The surface covered by the binder is a mostly helical patch of an HTH domain-containing protein from Micrococcales, where small and aliphatic side chains mix with threonines and acidic residues. The binder is a nanobody, and both chains are numbered sequentially, without an antibody numbering scheme. Every structure and binding effect described here is predicted by computation, not measured.

Target sequence: MPKGLIEETLTAISGVVRDADSAVSATEVATTLELSRVTVRRYLEHLVKTKQAVKQPRYGTPGRPEYEYRWV

Starting nanobody: QVQLQESGGGLEQAGDSLRLSCAASGLPVISYASGWFRQAPGKEREFVAYIIGITGSTYYTNSVKGRFTISRDNAKNTVYLQMNSLKPEDTAVYYCARAILARGLLREEGYNYWGQGTQVTVSS

In silico complex, binder last:
Amino acid sequence: MPKGLIEETLTAISGVVRDADSAVSATEVATTLELSRVTVRRYLEHLVKTKQAVKQPRYGTPGRPEYEYRWV
Amino acid sequence: QVQLQESGGGLEQAGDSLRLSCAASGLPVISYASGWFRQAPGKEREFVAYIIGITGSTYYTNSVKGRFTISRDNAKNTVYLQMNSLKPEDTAVYYCARAILARGLLREEGYNYWGQGTQVTVSS
Repeated sequence: MPKGLIEETLTAISGVVRDADSAVSATEVATTLELSRVTVRRYLEHLVKTKQAVKQPRYGTPGRPEYEYRWV
Repeated sequence: QVQLQESGGGLEQAGDSLRLSCAASGLPVISYASGWFRQAPGKEREFVAYIIGITGSTYYTNSVKGRFTISRDNAKNTVYLQMNSLKPEDTAVYYCARAILARGLLREEGYNYWGQGTQVTVSS
């Protein structure tokens, strides 16, 4: 179990990323799970660090660019 | 493989209570929003309630507020609908569903997995 992360929350966030049909943003995951975006980003970055997900810039939407995450 | 199965439907009298269960195999309910819908004869399937697996946050259609309670048990991968003070207009086939992303949880199109339904009939 990674430091500062909760197993249930990691399971929930991993499930959203794994089961989504396309790459997801931290905002979409946070909205779905009703968690803060800051919390969700911490877990998503952990998944990237452990090579369970990849992140890439998301383009083509209005406003500030954000990352999207896809399960490997 | 994800499979959803409703149980607990039946014939009740107005004013009675009934508890529906939705058991699932496969992905844990904690990762999903879970919903109940119902379809009365000749009508479209309509939203009843949803619950967010990790937080337990709930939302209900107006006609069932105060009478129905949605809940879940993440360890048993099961979602429940407690229906109190039943009315004849609650007569319908009740379906449970799960959504991967929260994109329109009040609409059936927002849900990815569906059970087969269980009949609830309320006579006056």

The starting nanobody, which the calculation cannot place reliably on the target, serves as the current lead. Each mutant is built on the lead of the moment and compared with it.

The first mutant, I30->F in CDR1, is disfavored by the calculation. An aromatic ring replaces a branched aliphatic side chain, but neither version has a dependable pose, so there are no contacts to explain the difference.

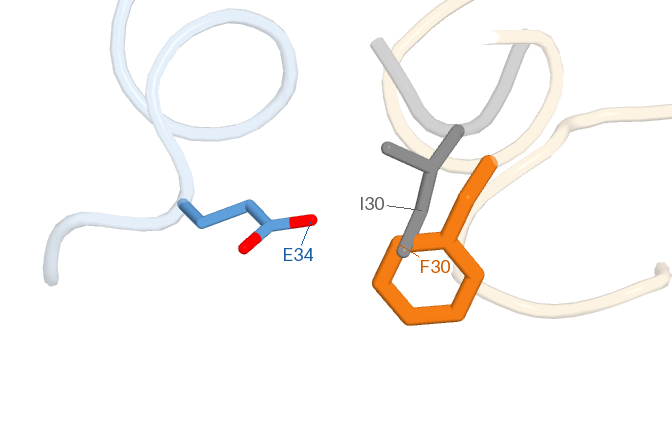
I30->F near target E34, with the old binder laid onto the new pose; the old side chain is gray, the new one orange and the target's residues blue. Here and below, any dashes link polar atoms that lie close in one sampled model; only those that persist from model to model count as bonds in the text.

Y32->W in CDR1 together with L101->Y in CDR3 is predicted to diminish binding. Both mutations add aromatic bulk, and the nanobody's position on the target stays uncertain.

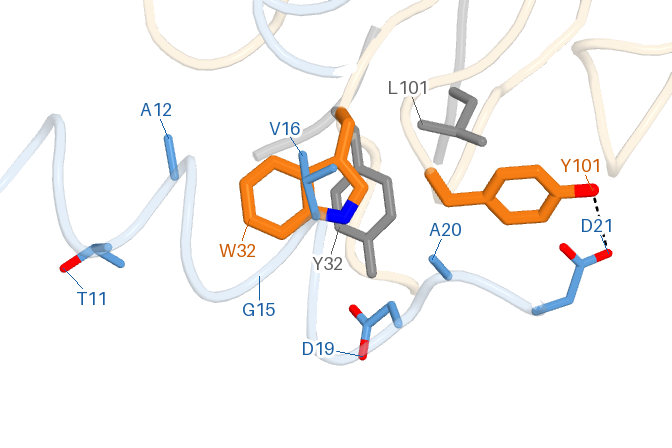
Y32->W and L101->Y, with target residues including G15, V16 and D19.

Combining Y50->V in CDR2 with I100->L in CDR3 gives what is expected to be a weaker binder. One mutation removes a ring and the other shifts a branch point. With no trustworthy complex, their effects cannot be separated.

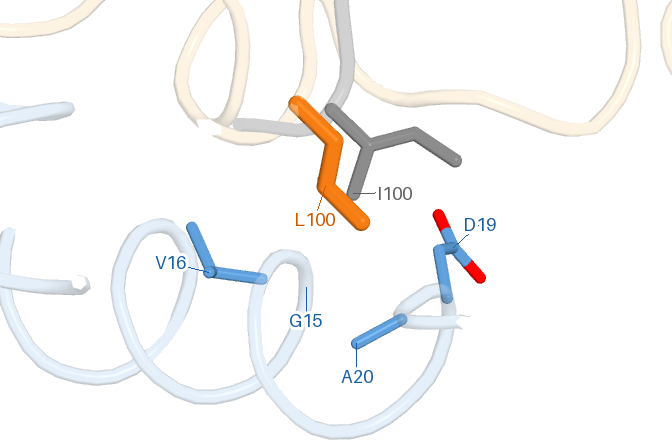
I100->L, with target G15, V16, D19 and A20.

S31->I in CDR1 plus A102->L in CDR3 is expected to reduce affinity. Both loops become more hydrophobic, yet no clear binding mode emerges.

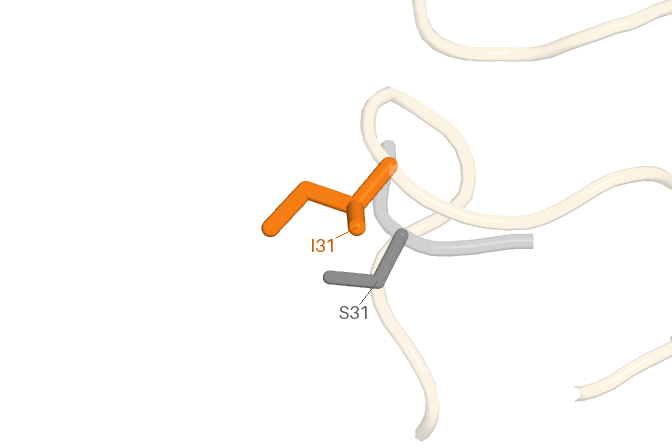
S31->I, with the old binder laid onto the new pose and no target residue near enough to draw.

Next come S31->H and L101->V, a pair the calculation disfavors. Position 31 gains a polar ring and position 101 is shortened, again without a reliable pose to interpret. The starting nanobody remains the current lead.

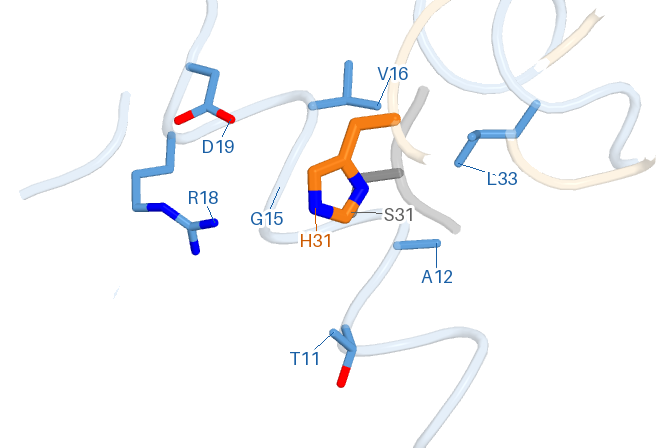
S31->H, with target residues including A12, G15, V16 and D19.

Pairing S31->I with I100->L is predicted to boost binding greatly. The nanobody now takes up a well-defined position, with I31 against the target's G15 and V16, and L100 against its V16, D19 and A20. Glycine leaves room on a helix face, and the two aliphatic side chains plausibly cover this nonpolar spot from either side of V16. Each mutation has already appeared in a disfavored mutant with a different partner, and neither is tested alone, so the credit belongs to the pair. Both are carried into the new current lead.

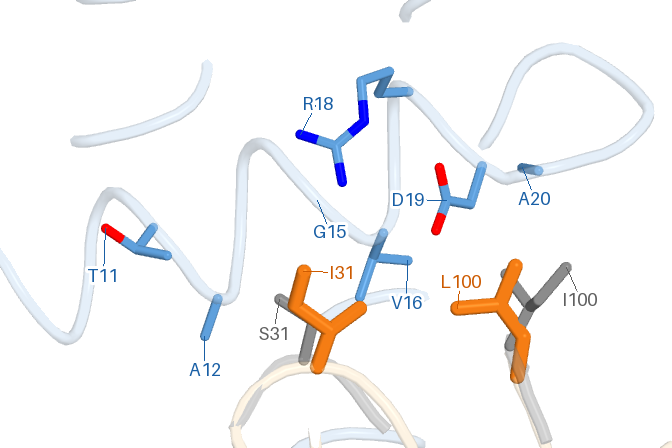
S31->I and I100->L, with target residues including G15, V16, D19 and A20.

I52->T in CDR2 is expected to give a much weaker binder. In the current lead, I52 rests against the target's L33 and E34, whereas the mutant has no reliable pose. Threonine may be too short to maintain contact with this part of the target.

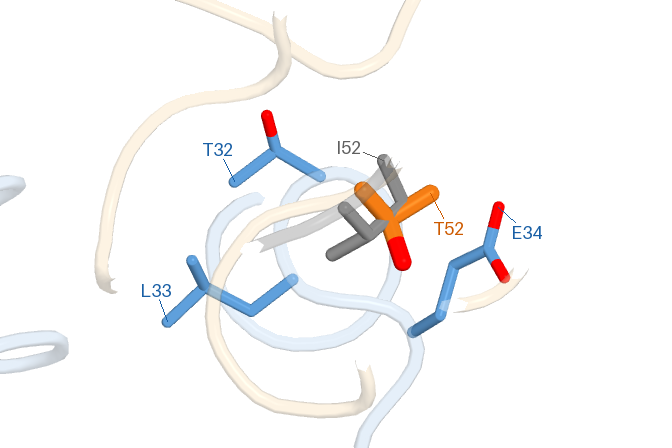
I52->T laid onto the earlier design's pose, with target T32, L33 and E34.

The mutation L100->R is strongly disfavored by the calculation. The fit of L100 against the target's V16, D19 and A20 gives way to an uncertain placement. Although the target's D19 offers a possible charge partner, this site seems to suit a compact hydrophobic group better than a long, charged one.

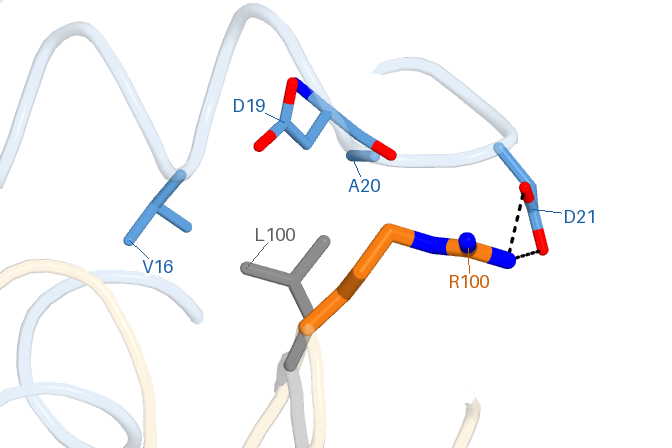
L100->R, with target V16, D19, A20 and D21.

With Y32->N, predicted binding diminishes sharply. Y32 both hydrogen-bonds to the target's D19 and lies against it, and the mutant loses the defined pose. Asparagine can also donate a hydrogen bond, but it probably lacks the reach and broad surface of tyrosine.

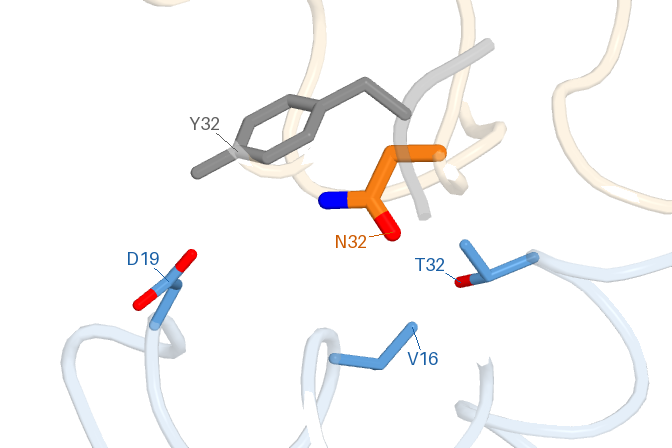
Y32->N, with target V16, D19 and T32.

S57->F in CDR2, made along with L100->V, is expected to reduce affinity substantially. Phenylalanine cannot supply the hydrogen bond from S57 to the target's E34, and valine has less reach toward the target's V16, D19 and A20. Either change could account for the loss of a dependable pose.

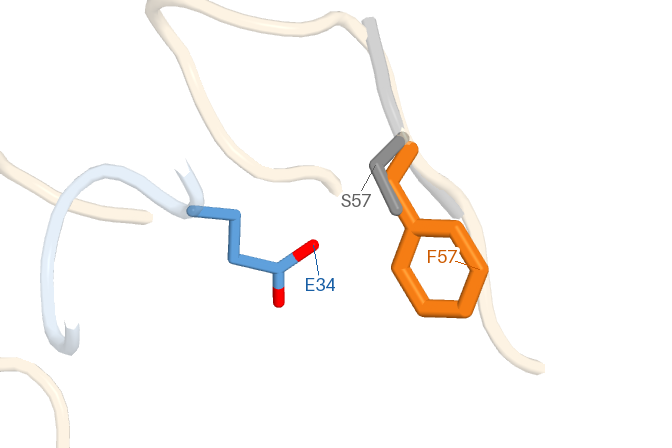
S57->F laid onto the earlier design's pose, with target E34.

The mutant carrying I30->Y and A102->N is expected to be a far weaker binder. In the current lead, I30 touches the target's E8, and the backbone of A102 hydrogen-bonds to the target's T32. Larger side chains might crowd either spot, but the mutant cannot be placed well enough to tell.

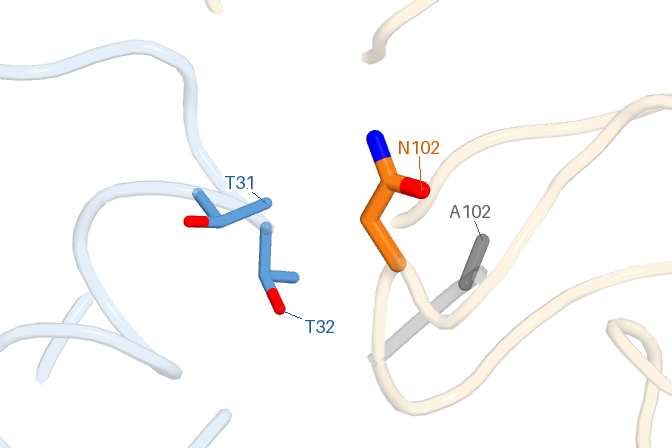
A102->N, with target T31 and T32.

I31->V is predicted to boost binding. Valine meets the same target residues as isoleucine, G15 and V16, so the contacts do not explain the gain. Perhaps a side chain with one carbon fewer sits more comfortably against the helix. V31 is kept in the current lead.

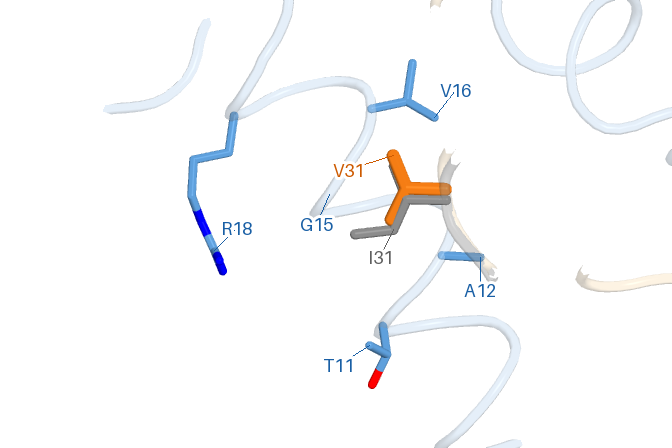
I31->V, with target residues including A12, G15 and V16.

The calculation heavily disfavors V31->S combined with I52->R. Serine gives up the nonpolar group facing the target's G15 and V16, while arginine replaces the isoleucine beside the target's L33 and E34. No convincing complex remains, and this mutant alone cannot show which mutation is responsible.

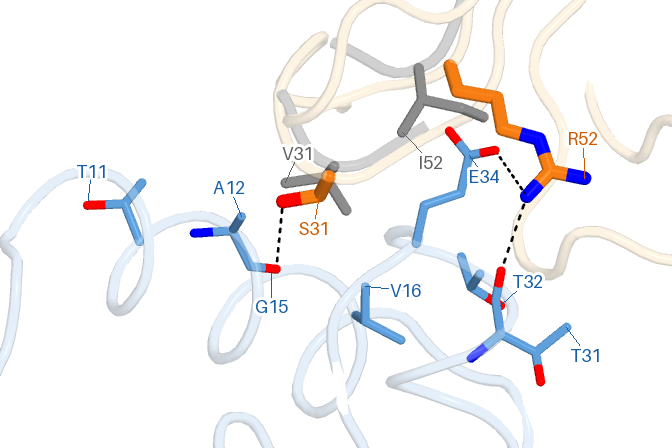
V31->S and I52->R, with target residues including G15, V16, T32 and E34.

I30->T with Y50->D is predicted to diminish binding severely. I30 lies against the target's E8, and Y50 only grazes its E34; after the change, the pose is unresolved. Aspartate near that glutamate could be repulsive, though the smaller, more polar residue at 30 may matter too.

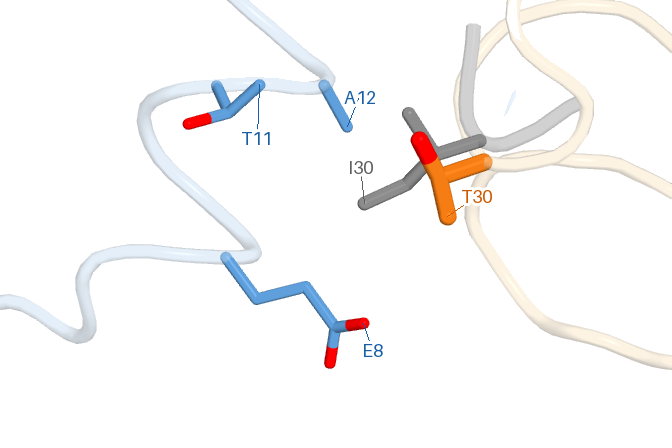
I30->T laid onto the earlier design's pose, with target E8, T11 and A12.

For I30->G plus Y32->V, a large reduction in affinity is expected. The mutations remove the side chain that meets the target's E8 and the phenol that engages its D19, and the nanobody no longer has a clear position.

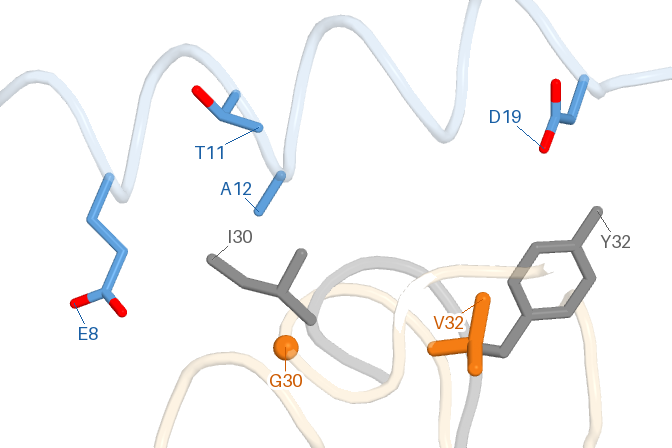
I30->G and Y32->V laid onto the earlier design's pose, with target E8, T11, A12 and D19.

Y32->V alone is also strongly disfavored by the calculation. Even with I30 intact, the pose becomes unreliable, so the preceding mutant says little about glycine at 30. Valine has no side-chain donor for the target's D19. Taken with the asparagine result, this suggests that the position needs both the length of tyrosine and its hydroxyl.

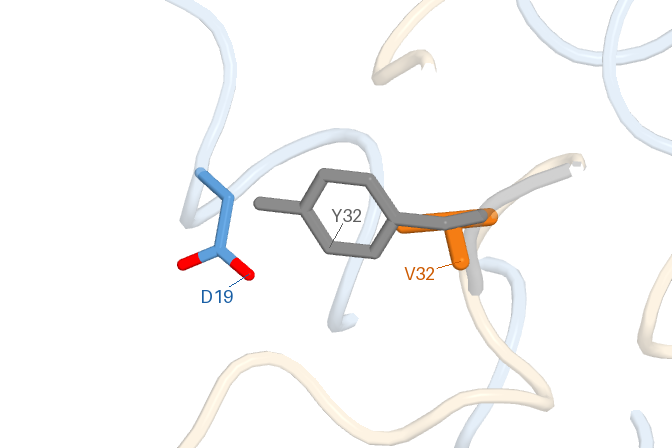
Y32->V, with target D19.

I52->R on its own is expected to reduce affinity. The pose holds, and R52 forms a salt bridge with the target's E34 and a hydrogen bond to the backbone of its T31. The binder's R103 also pairs with the target's E28. Nearby, however, the binder's I54 loses side-chain contact with the target's E8, A12 and L33, instead touching L35 and making a backbone-to-backbone hydrogen bond with L33. The lost packing may outweigh the polar gains. Since the setback is milder than with V31->S included, that serine probably does harm of its own. The current lead keeps I52.

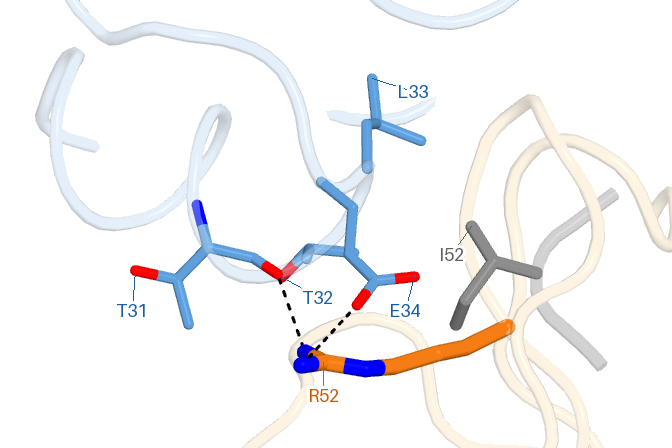
I52->R, with target T31, T32, L33 and E34.

I52->R together with I54->L in CDR2 is expected to give a stronger binder than the current lead. R52 bridges to the target's E34 and hydrogen-bonds to the backbone of both T31 and T32. L54 touches the target's E8, A12 and L33, as I54 does in the lead, and also reaches T9 and L35. The binder's T55 gains a hydrogen bond to the target's E34, and R103 again pairs with E28, while the binder's L101 loses contact with the target's V16, V24 and E28.

Only position 54 differs from the preceding mutant, so leucine is what turns the result around when R52 is present. Branching farther from the backbone may let it fill the hydrophobic site while arginine holds its polar partners. I54->L is not tested without R52. Both mutations are kept.

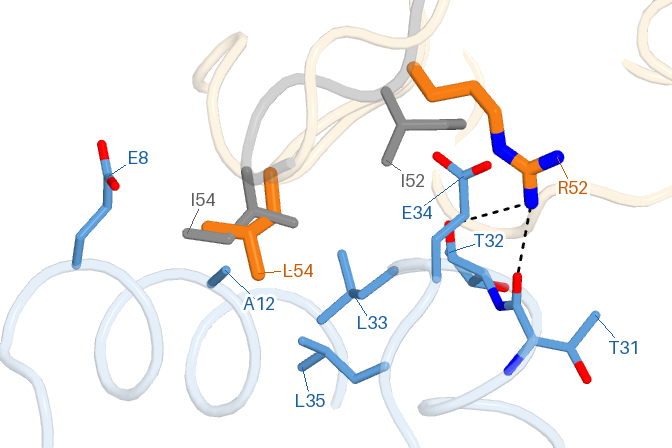
I52->R and I54->L, with target E8, A12, T31, T32, L33, E34 and L35.

This mutant is the best design overall. It differs from the start by S31->V, I52->R, I54->L and I100->L, has a confidently modelled interface, and is expected to be a far stronger binder.

Final nanobody: QVQLQESGGGLEQAGDSLRLSCAASGLPVIVYASGWFRQAPGKEREFVAYIRGLTGSTYYTNSVKGRFTISRDNAKNTVYLQMNSLKPEDTAVYYCARALLARGLLREEGYNYWGQGTQVTVSS

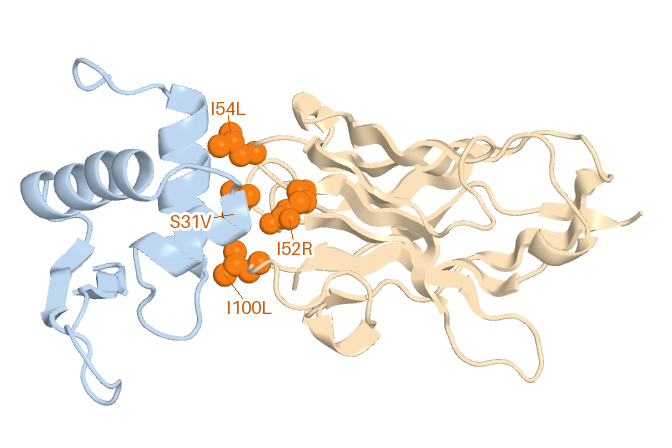
The whole final complex, with the target pale blue, the binder pale orange and the side chains that differ from the start as orange spheres.

For this target, the predictions favor well-fitted aliphatic side chains at two sites. Binder positions 31 and 100 cover the area around the target's G15, V16 and A20, with valine preferred to isoleucine at 31 and leucine at 100. Leucine at binder position 54 fills the site by the target's A12, L33 and L35.

Around these, the predictions favor polar partners for the target's acids. Tyrosine at binder position 32 engages D19, and arginine at 52, favored when accompanied by leucine at 54, engages E34 and the backbone of T31 and T32. The binder's T55 and S57 add hydrogen bonds to the target's E34, and its R103 pairs with E28. The binder's I30 meets the target's E8, and its L101 and A102 meet T32, though these supporting positions are never changed alone in a well-defined complex.

The calculations argue against shortening Y32, placing arginine at 100 or threonine at 52, and introducing R52 while I54 remains. Serine at 31 also looks unfavorable, as do, less certainly, aspartate at 50 and phenylalanine at 57, each seen only alongside another mutation. New salt bridges appear to help here only when the neighboring hydrophobic packing is preserved.